# Designing a minibinder against the DNA-binding protein HU

The target was HU from Hyphomicrobiaceae, a bacterial protein that binds and bends DNA.

Target sequence: MSKKDLIDAVAKEAELTKDKATVAVDAVLGHIRSAMKDGNEVRIPDFGTFKVAKRKAREGRNPATGATINIPASRVPKFSPSKGLKDALN

Starting binder, 65 residues: MSDDDEEEIRRVERILRLGEAFVEQVGREALENGVISEEELEAFRANADAAYRRVREKLRRARSQ

In silico complex, binder last:
């Protein structure tokens, strides 16, 4: 399913022109993207949560050789569906 | 099967279809704008797919497919 398909679905469901639906979809995607850039969480009730977990740079060991290795700082972007969806159809 | 059960199945099916598409577009837009790397996008996709997989399995069983 493409971005165009999302825009078409929004326009139909909200009874908006495609131009207005495009602006709405772009605004939502941009908000989430900005939060991900800043490492902030976006919680959308009844849908889910976008977040970025951060890991600091650290040292590790190669267990086979004993050599010190550097593990760089990293980010782990995540999406978790709402509890209502995860528990549906039980 | 009750009418309430059928409504819940349809609700979950709609949310799954649109939700997966939306989450994928969030990841793609973040990559295209340089906010995440290709490796970060793959981790994001794997996380989202695993989370939605449980819902897909429940939907499949409920529909007897």
């Amino acid at each position: 399913m493409s971005k165009k398909d999302l825009i078409d679905a929004v326009a139909k469901e909200a009874e908006l022109t495609k131009d207005k639906a495009t602006v709405a979809v772009d605004a939502v995607l941009g908000h989430i993207r900005s939060a991900m850039k800043d490492g902030n969480e976006v919680r959308i009730p009844d849908f889910g949560t976008f977040k970025v977990a951060k890991r600091k740079a650290r040292e590790g060991r190669n267990p086979a050789t004993g050599a010190t290795i550097n593990i760089p700082a990293s980010r782990v972007p995540k999406f978790s569906p709402s509890k209502g969806l995860k528990d549906a159809l039980n | 099967m009750s009418d309430d059960d059928e409504e819940e199945i349809r609700r979950v099916e709609r949310i799954l279809r649109l939700g997966e598409a939306f989450v994928e577009q969030v990841g793609r837009e973040a990559l295209e704008n340089g906010v995440i790397s290709e490796e970060e996008l793959e981790a994001f996709r794997a996380n989202a797919d695993a989370a939605y997989r449980r819902v897909r399995e429940k939907l499949r069983r409920a529909r007897s497919q």

The site combined target helices (L6, L29, I32, M36, L85) and strands (F47, F50, P77, F79, P81) in a hydrophobic surface, bordered by charged residues such as E13, R33 and R75. The binder faced it with two helices and their connecting loop.

All structures, and all gains or losses in binding, were computed rather than measured. Each trial mutated the parent, meaning the best design so far. Mutated positions always belong to the binder.

## Trial 1

F22W, V35Y and Y52W enlarged three side chains. F22 lay among target L6, V28, L29, I32, F47 and F50, V35 against target R33, M36 and K37, and Y52 against target F79, P81 and L85. Predicted affinity fell sharply, and the parent stayed. No reliable pose emerged, perhaps because the larger rings did not fit.

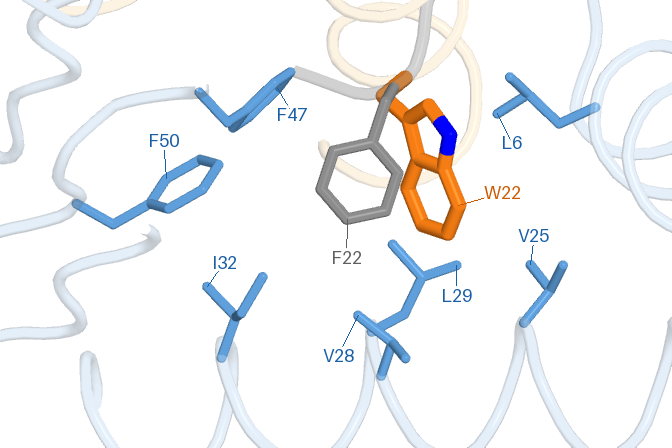
F22W overlaid on the parent's pose near target L6, L29, F47 and F50, with the old side chain gray, the new one orange and target residues blue. Each close-up shows one of several predicted models, with close polar atoms joined by dashes; only those that persist from model to model count as bonds in the text.

## Trial 2

A30M and I36E changed peripheral residues: A30 grazed target R33 and M36, and I36 grazed target M36 and R75. The variant was far inferior by the score and was dropped. Its placement was uncertain, leaving the cause unclear.

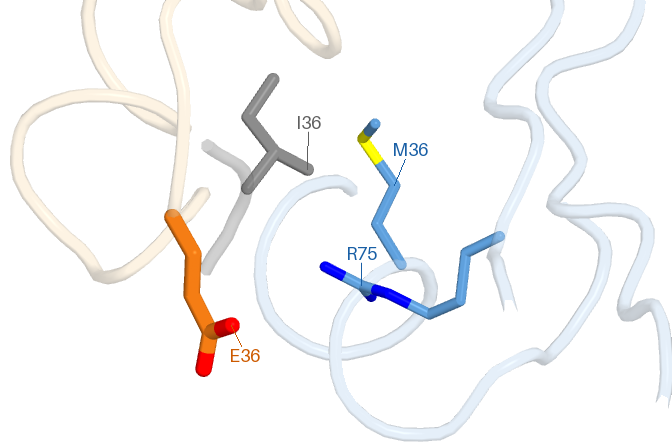
I36E overlaid on the parent's pose beside target M36 and R75.

## Trial 3

Q25D, V26L and Y52M came next. Q25 touched target K3 and L6, V26 sat against target L29, I32 and F50, and Y52 covered target F79, P81 and L85. The modelled interface deteriorated badly, so the parent remained. There was no dependable pose, though a charge near hydrophobic residues may have been costly.

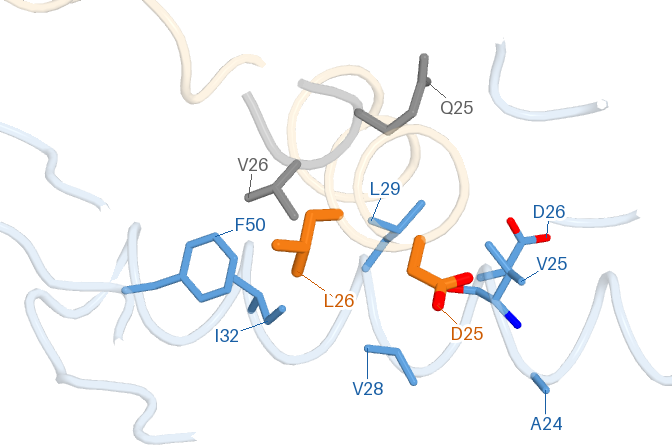
V26L and Q25D overlaid on the parent's pose near target L29, I32 and F50.

## Trial 4

V23N, Q25A and N33H altered helix 1, where V23 met target F47, F50 and F79, Q25 met target K3 and L6, and N33 met target R33. Predicted affinity rose, making this the parent. N23 kept F50 and F79, A25 touched K3 and L29, and H33 stayed on R33. Binder I15 also reached target F47, so the helix may have settled differently.

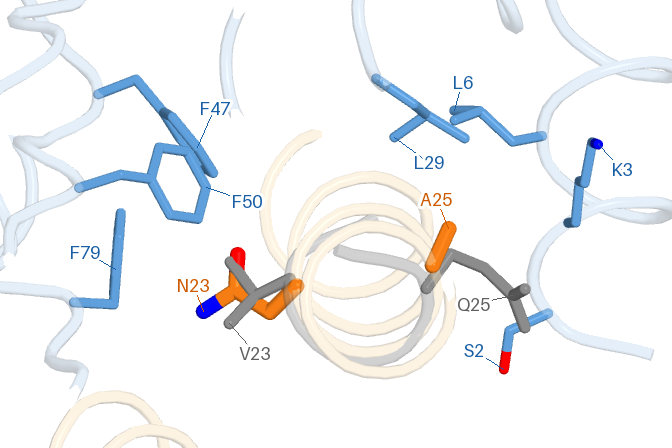
Q25A and V23N with target K3, L29, F50 and F79.

## Trial 5

The mutations were A21L, E29D and V55I. A21 touched target S2, E29 formed a salt bridge with target R33, and V55 in helix 2 only brushed target L85. The modelled interface improved, and all three were carried forward. D29 kept the bridge, L21 reached target D5 and L6, and I55 packed against target P81 and L85. The added hydrophobic contact probably helped.

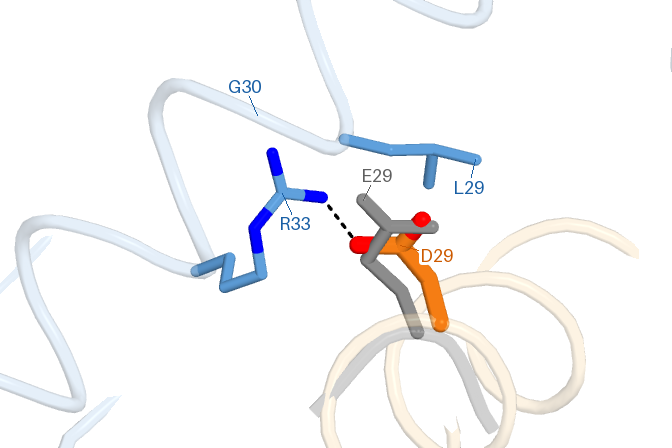
E29D with target L29, G30 and R33.

## Trial 6

R11T, E24H, A25V and E40W were combined. R11 skimmed target G84 and A88, E24 touched target S2, A25 touched target L29, and E40 paired with target R75. Predicted affinity dropped steeply, and the set was discarded. No trustworthy pose resulted; removing the acid opposite R75 was one possible cost.

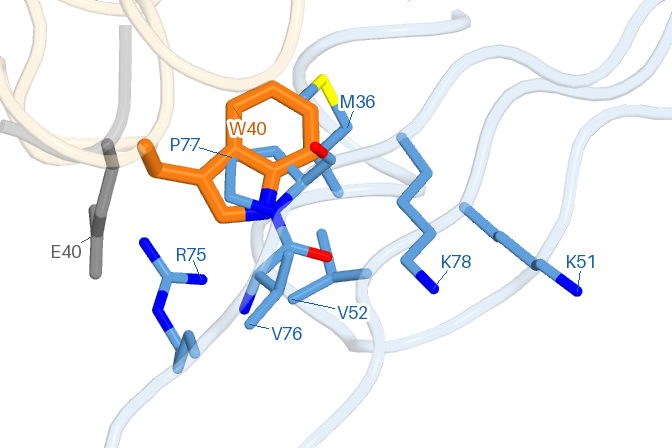
E40W overlaid on the parent's pose near target R75, V76 and P77.

## Trial 7

L21W and A51L added bulk where L21 met target D5 and L6, and A51 met target P81. This design was inferior by the score and was not kept. W21 added target S2 and L51 added target F79, but binder I15, Y52 and I55 lost target F47, F79 and P81, respectively. The larger residues may have displaced useful packing.

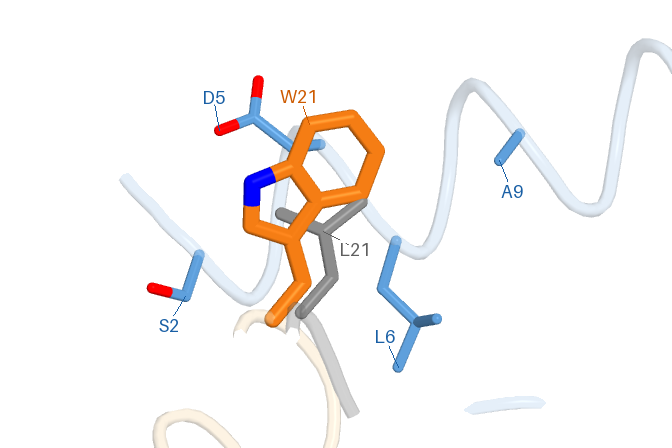
L21W with target S2, D5, L6 and A9.

## Trial 8

E8H, L18K, D29R and E40L each altered charge. E8 touched target L89, L18 grazed target L6, A9 and E13, and D29 and E40 paired with target R33 and R75. The modelled interface deteriorated severely, leaving the parent in place. No credible pose was found, but R29 would plausibly repel R33, and L40 could not form a salt bridge.

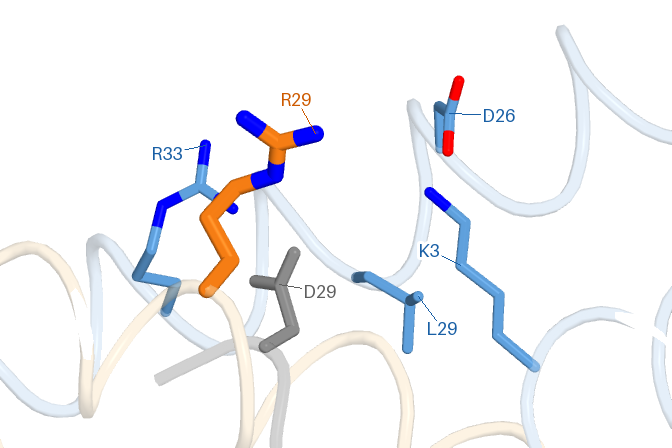
D29R overlaid on the parent's pose near target L29 and R33.

## Trial 9

E8D, R14F and I15F changed early helix 1. E8 rested on target L89, R14 was just within reach of target E13, and I15 contacted target F47 and L85. Predicted affinity fell, and the parent stood. D8 loosened from L89, F14 only grazed E13, and F15 lost F47, suggesting that the ring fitted less well than isoleucine.

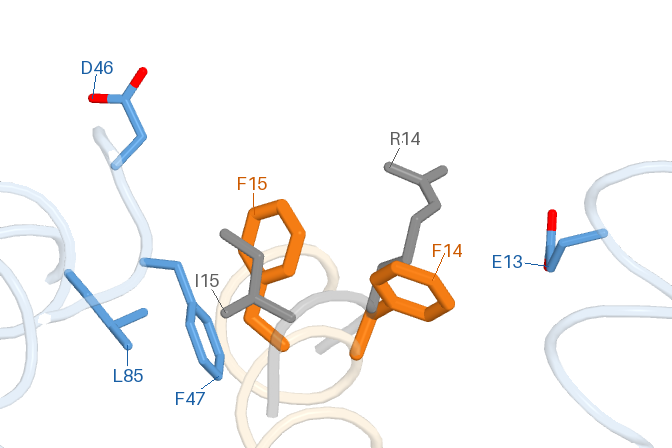
I15F and R14F with target E13, F47 and L85.

## Trial 10

E8T, F22L, A30L and N47Q came together. E8 touched target L89, F22 occupied the hydrophobic patch around target F47 and F50, A30 grazed target R33 and M36, and N47 hydrogen-bonded to the backbone of target F79. Superior by the score, the variant became the parent.

T8 moved to target A88, Q47 kept the hydrogen bond, and L22 retained only target L6, F47 and F50. L30 packed against target R33, M36 and P77, possibly outweighing the loss of the bonds from binder V35 and E40 to target R75.

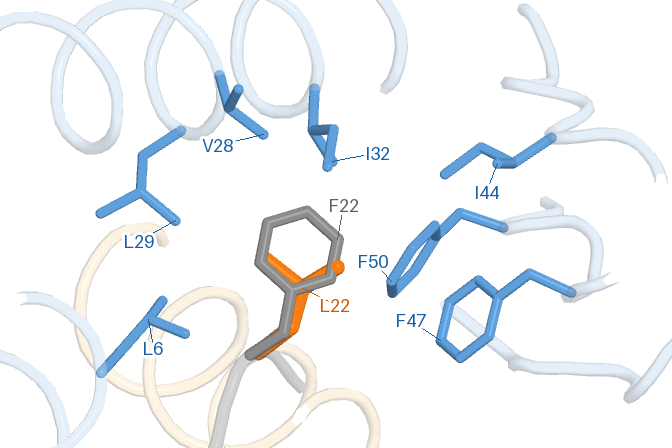
F22L with target L6, L29, I32, F47 and F50.

## Trial 11

E24A, H33N and Q47G shortened residues that touched target S2, hydrogen-bonded to target R33 and bonded to the target F79 backbone, respectively. Predicted affinity held roughly level, and the parent was retained. A24 left S2, N33 touched R33 without the bond, and G47 made no lasting contact. These polar interactions apparently contributed little overall.

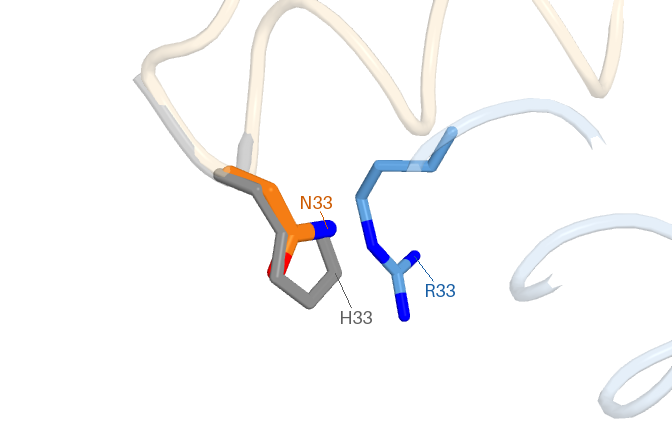
H33N beside target R33.

## Trial 12

I9L, A25L and V26L introduced leucines. I9 brushed target L89, A25 touched target L29, and V26 met target L29, I32 and F50. The modelled interface deteriorated greatly, and the mutations were dropped. L25 added target K3 and L6, while L26 traded L29 for target M36. Binder L22 lost L6 and binder E24 lost target S2, suggesting that crowding shifted the helix.

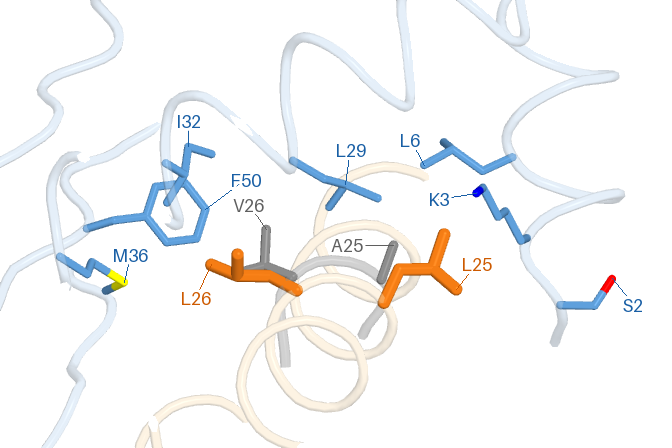
V26L and A25L with target K3, L6, L29, I32, M36 and F50.

## Trial 13

V12S, R14Q, A25V and V35E replaced residues touching, in order, target L89, E13, L29, and R33 with K37. The result was far inferior by the score and was set aside. S12 and Q14 barely reached the target, although E35 gained a salt bridge to target R75. V25 reached target K3 and L6 while binder L22 and E24 lost the same contacts as in trial 12, again suggesting crowding.

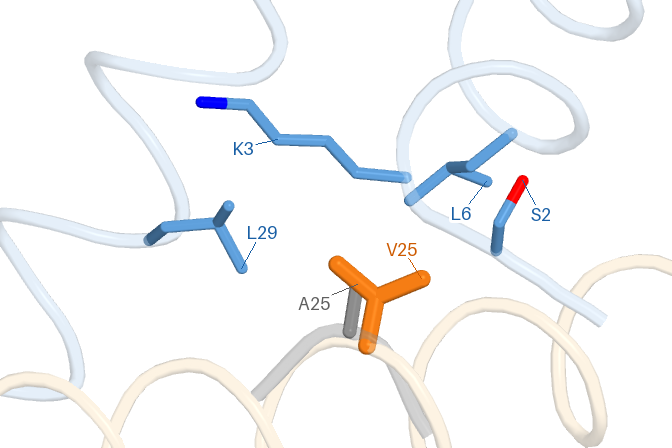
A25V with target S2, K3, L6 and L29.

## Trial 14

G19I and N23Q lengthened residues facing the target's aromatics: G19 grazed F47, and N23 contacted F50 and F79. The modelled interface was about as good as before, so the parent stayed. I19 packed against F47 and F79 and Q23 kept its partners, but binder L30 lost target P77, perhaps cancelling the gain.

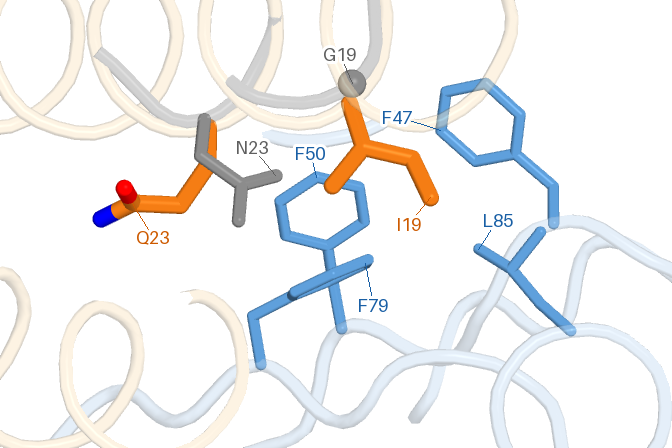
N23Q and G19I with target F47, F50, F79 and L85.

## Trial 15

A25G, E40R and Y52N were tried. A25 touched target L29, E40 now only skirted target S74, R75 and V76, and Y52 rested on target F79. Predicted affinity plunged, and the parent was kept. No pose was convincing. Glycine may have destabilized the helix, R40 may have repelled R75, and N52 offered little hydrophobic surface.

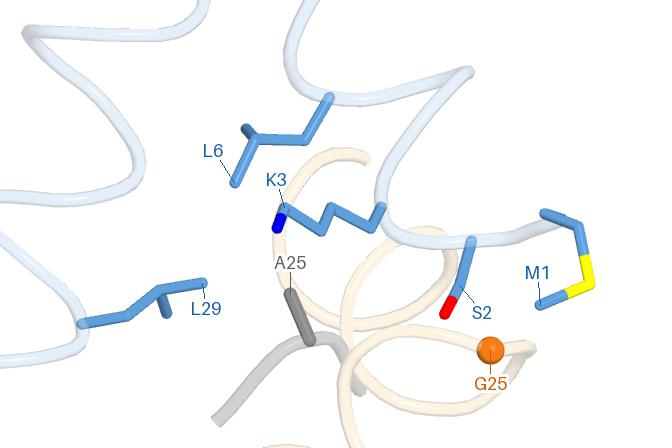
A25G overlaid on the parent's pose near target K3, L6 and L29.

## Trial 16

D5E changed a residue with no stable target contact, and Y52L one resting on target F79. Predicted affinity rose, and both were kept. E5 remained off the interface, while L52 contacted target F79 and P81, although binder L22 lost target L6 and F47. A better fit at 52 was the likelier cause, but it was not tested alone.

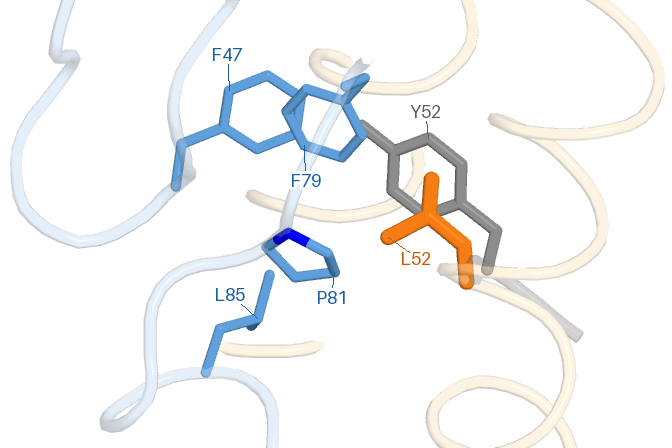
Y52L with target F47, F79, P81 and L85.

## What this target wants from a binder

The trial 16 design was the best overall, with a confidently modelled interface and predicted affinity far above the start.

Final binder: MSDDEEETIRRVERILRLGELLNEAVGRDLLEHGVISEEELEAFRAQADAALRRIREKLRRARSQ

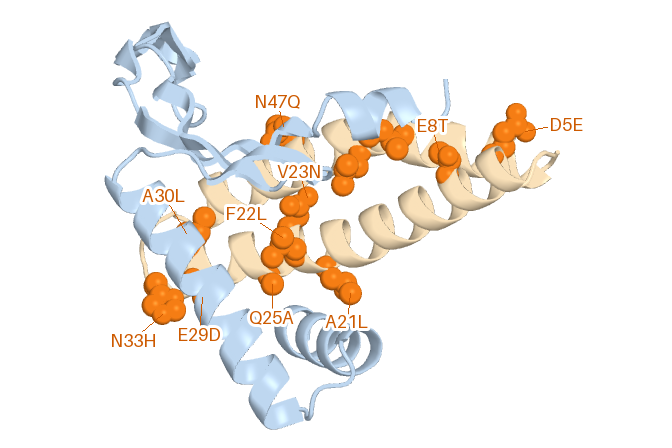
The final complex, with the target pale blue, the binder pale orange and side chains that differ from the start as orange spheres.

The predictions favored mostly medium-sized aliphatic side chains along both helices. Binder I15 met target F47 and L85, L21 met L6, L22 and V26 met F50, and L30 met M36 and P77. In helix 2, A51, L52 and I55 gathered around target P81, while V12 and L59 flanked target L89. Binder F44, never mutated, supplied an aromatic ring against target F50 and F79.

At the rim, the favored designs kept an acid at 29 opposite target R33, whereas the hydrogen bonds from binder 33 and 47 appeared dispensable. Alanine at 25 and valine at 26 were preferred. The predictions argued against larger hydrophobic residues at those two positions, tryptophan at 21, 22 or 52, phenylalanine at 15, and positive charges facing target R33 or R75. Because mutations always came in groups, each of these preferences remained an inference.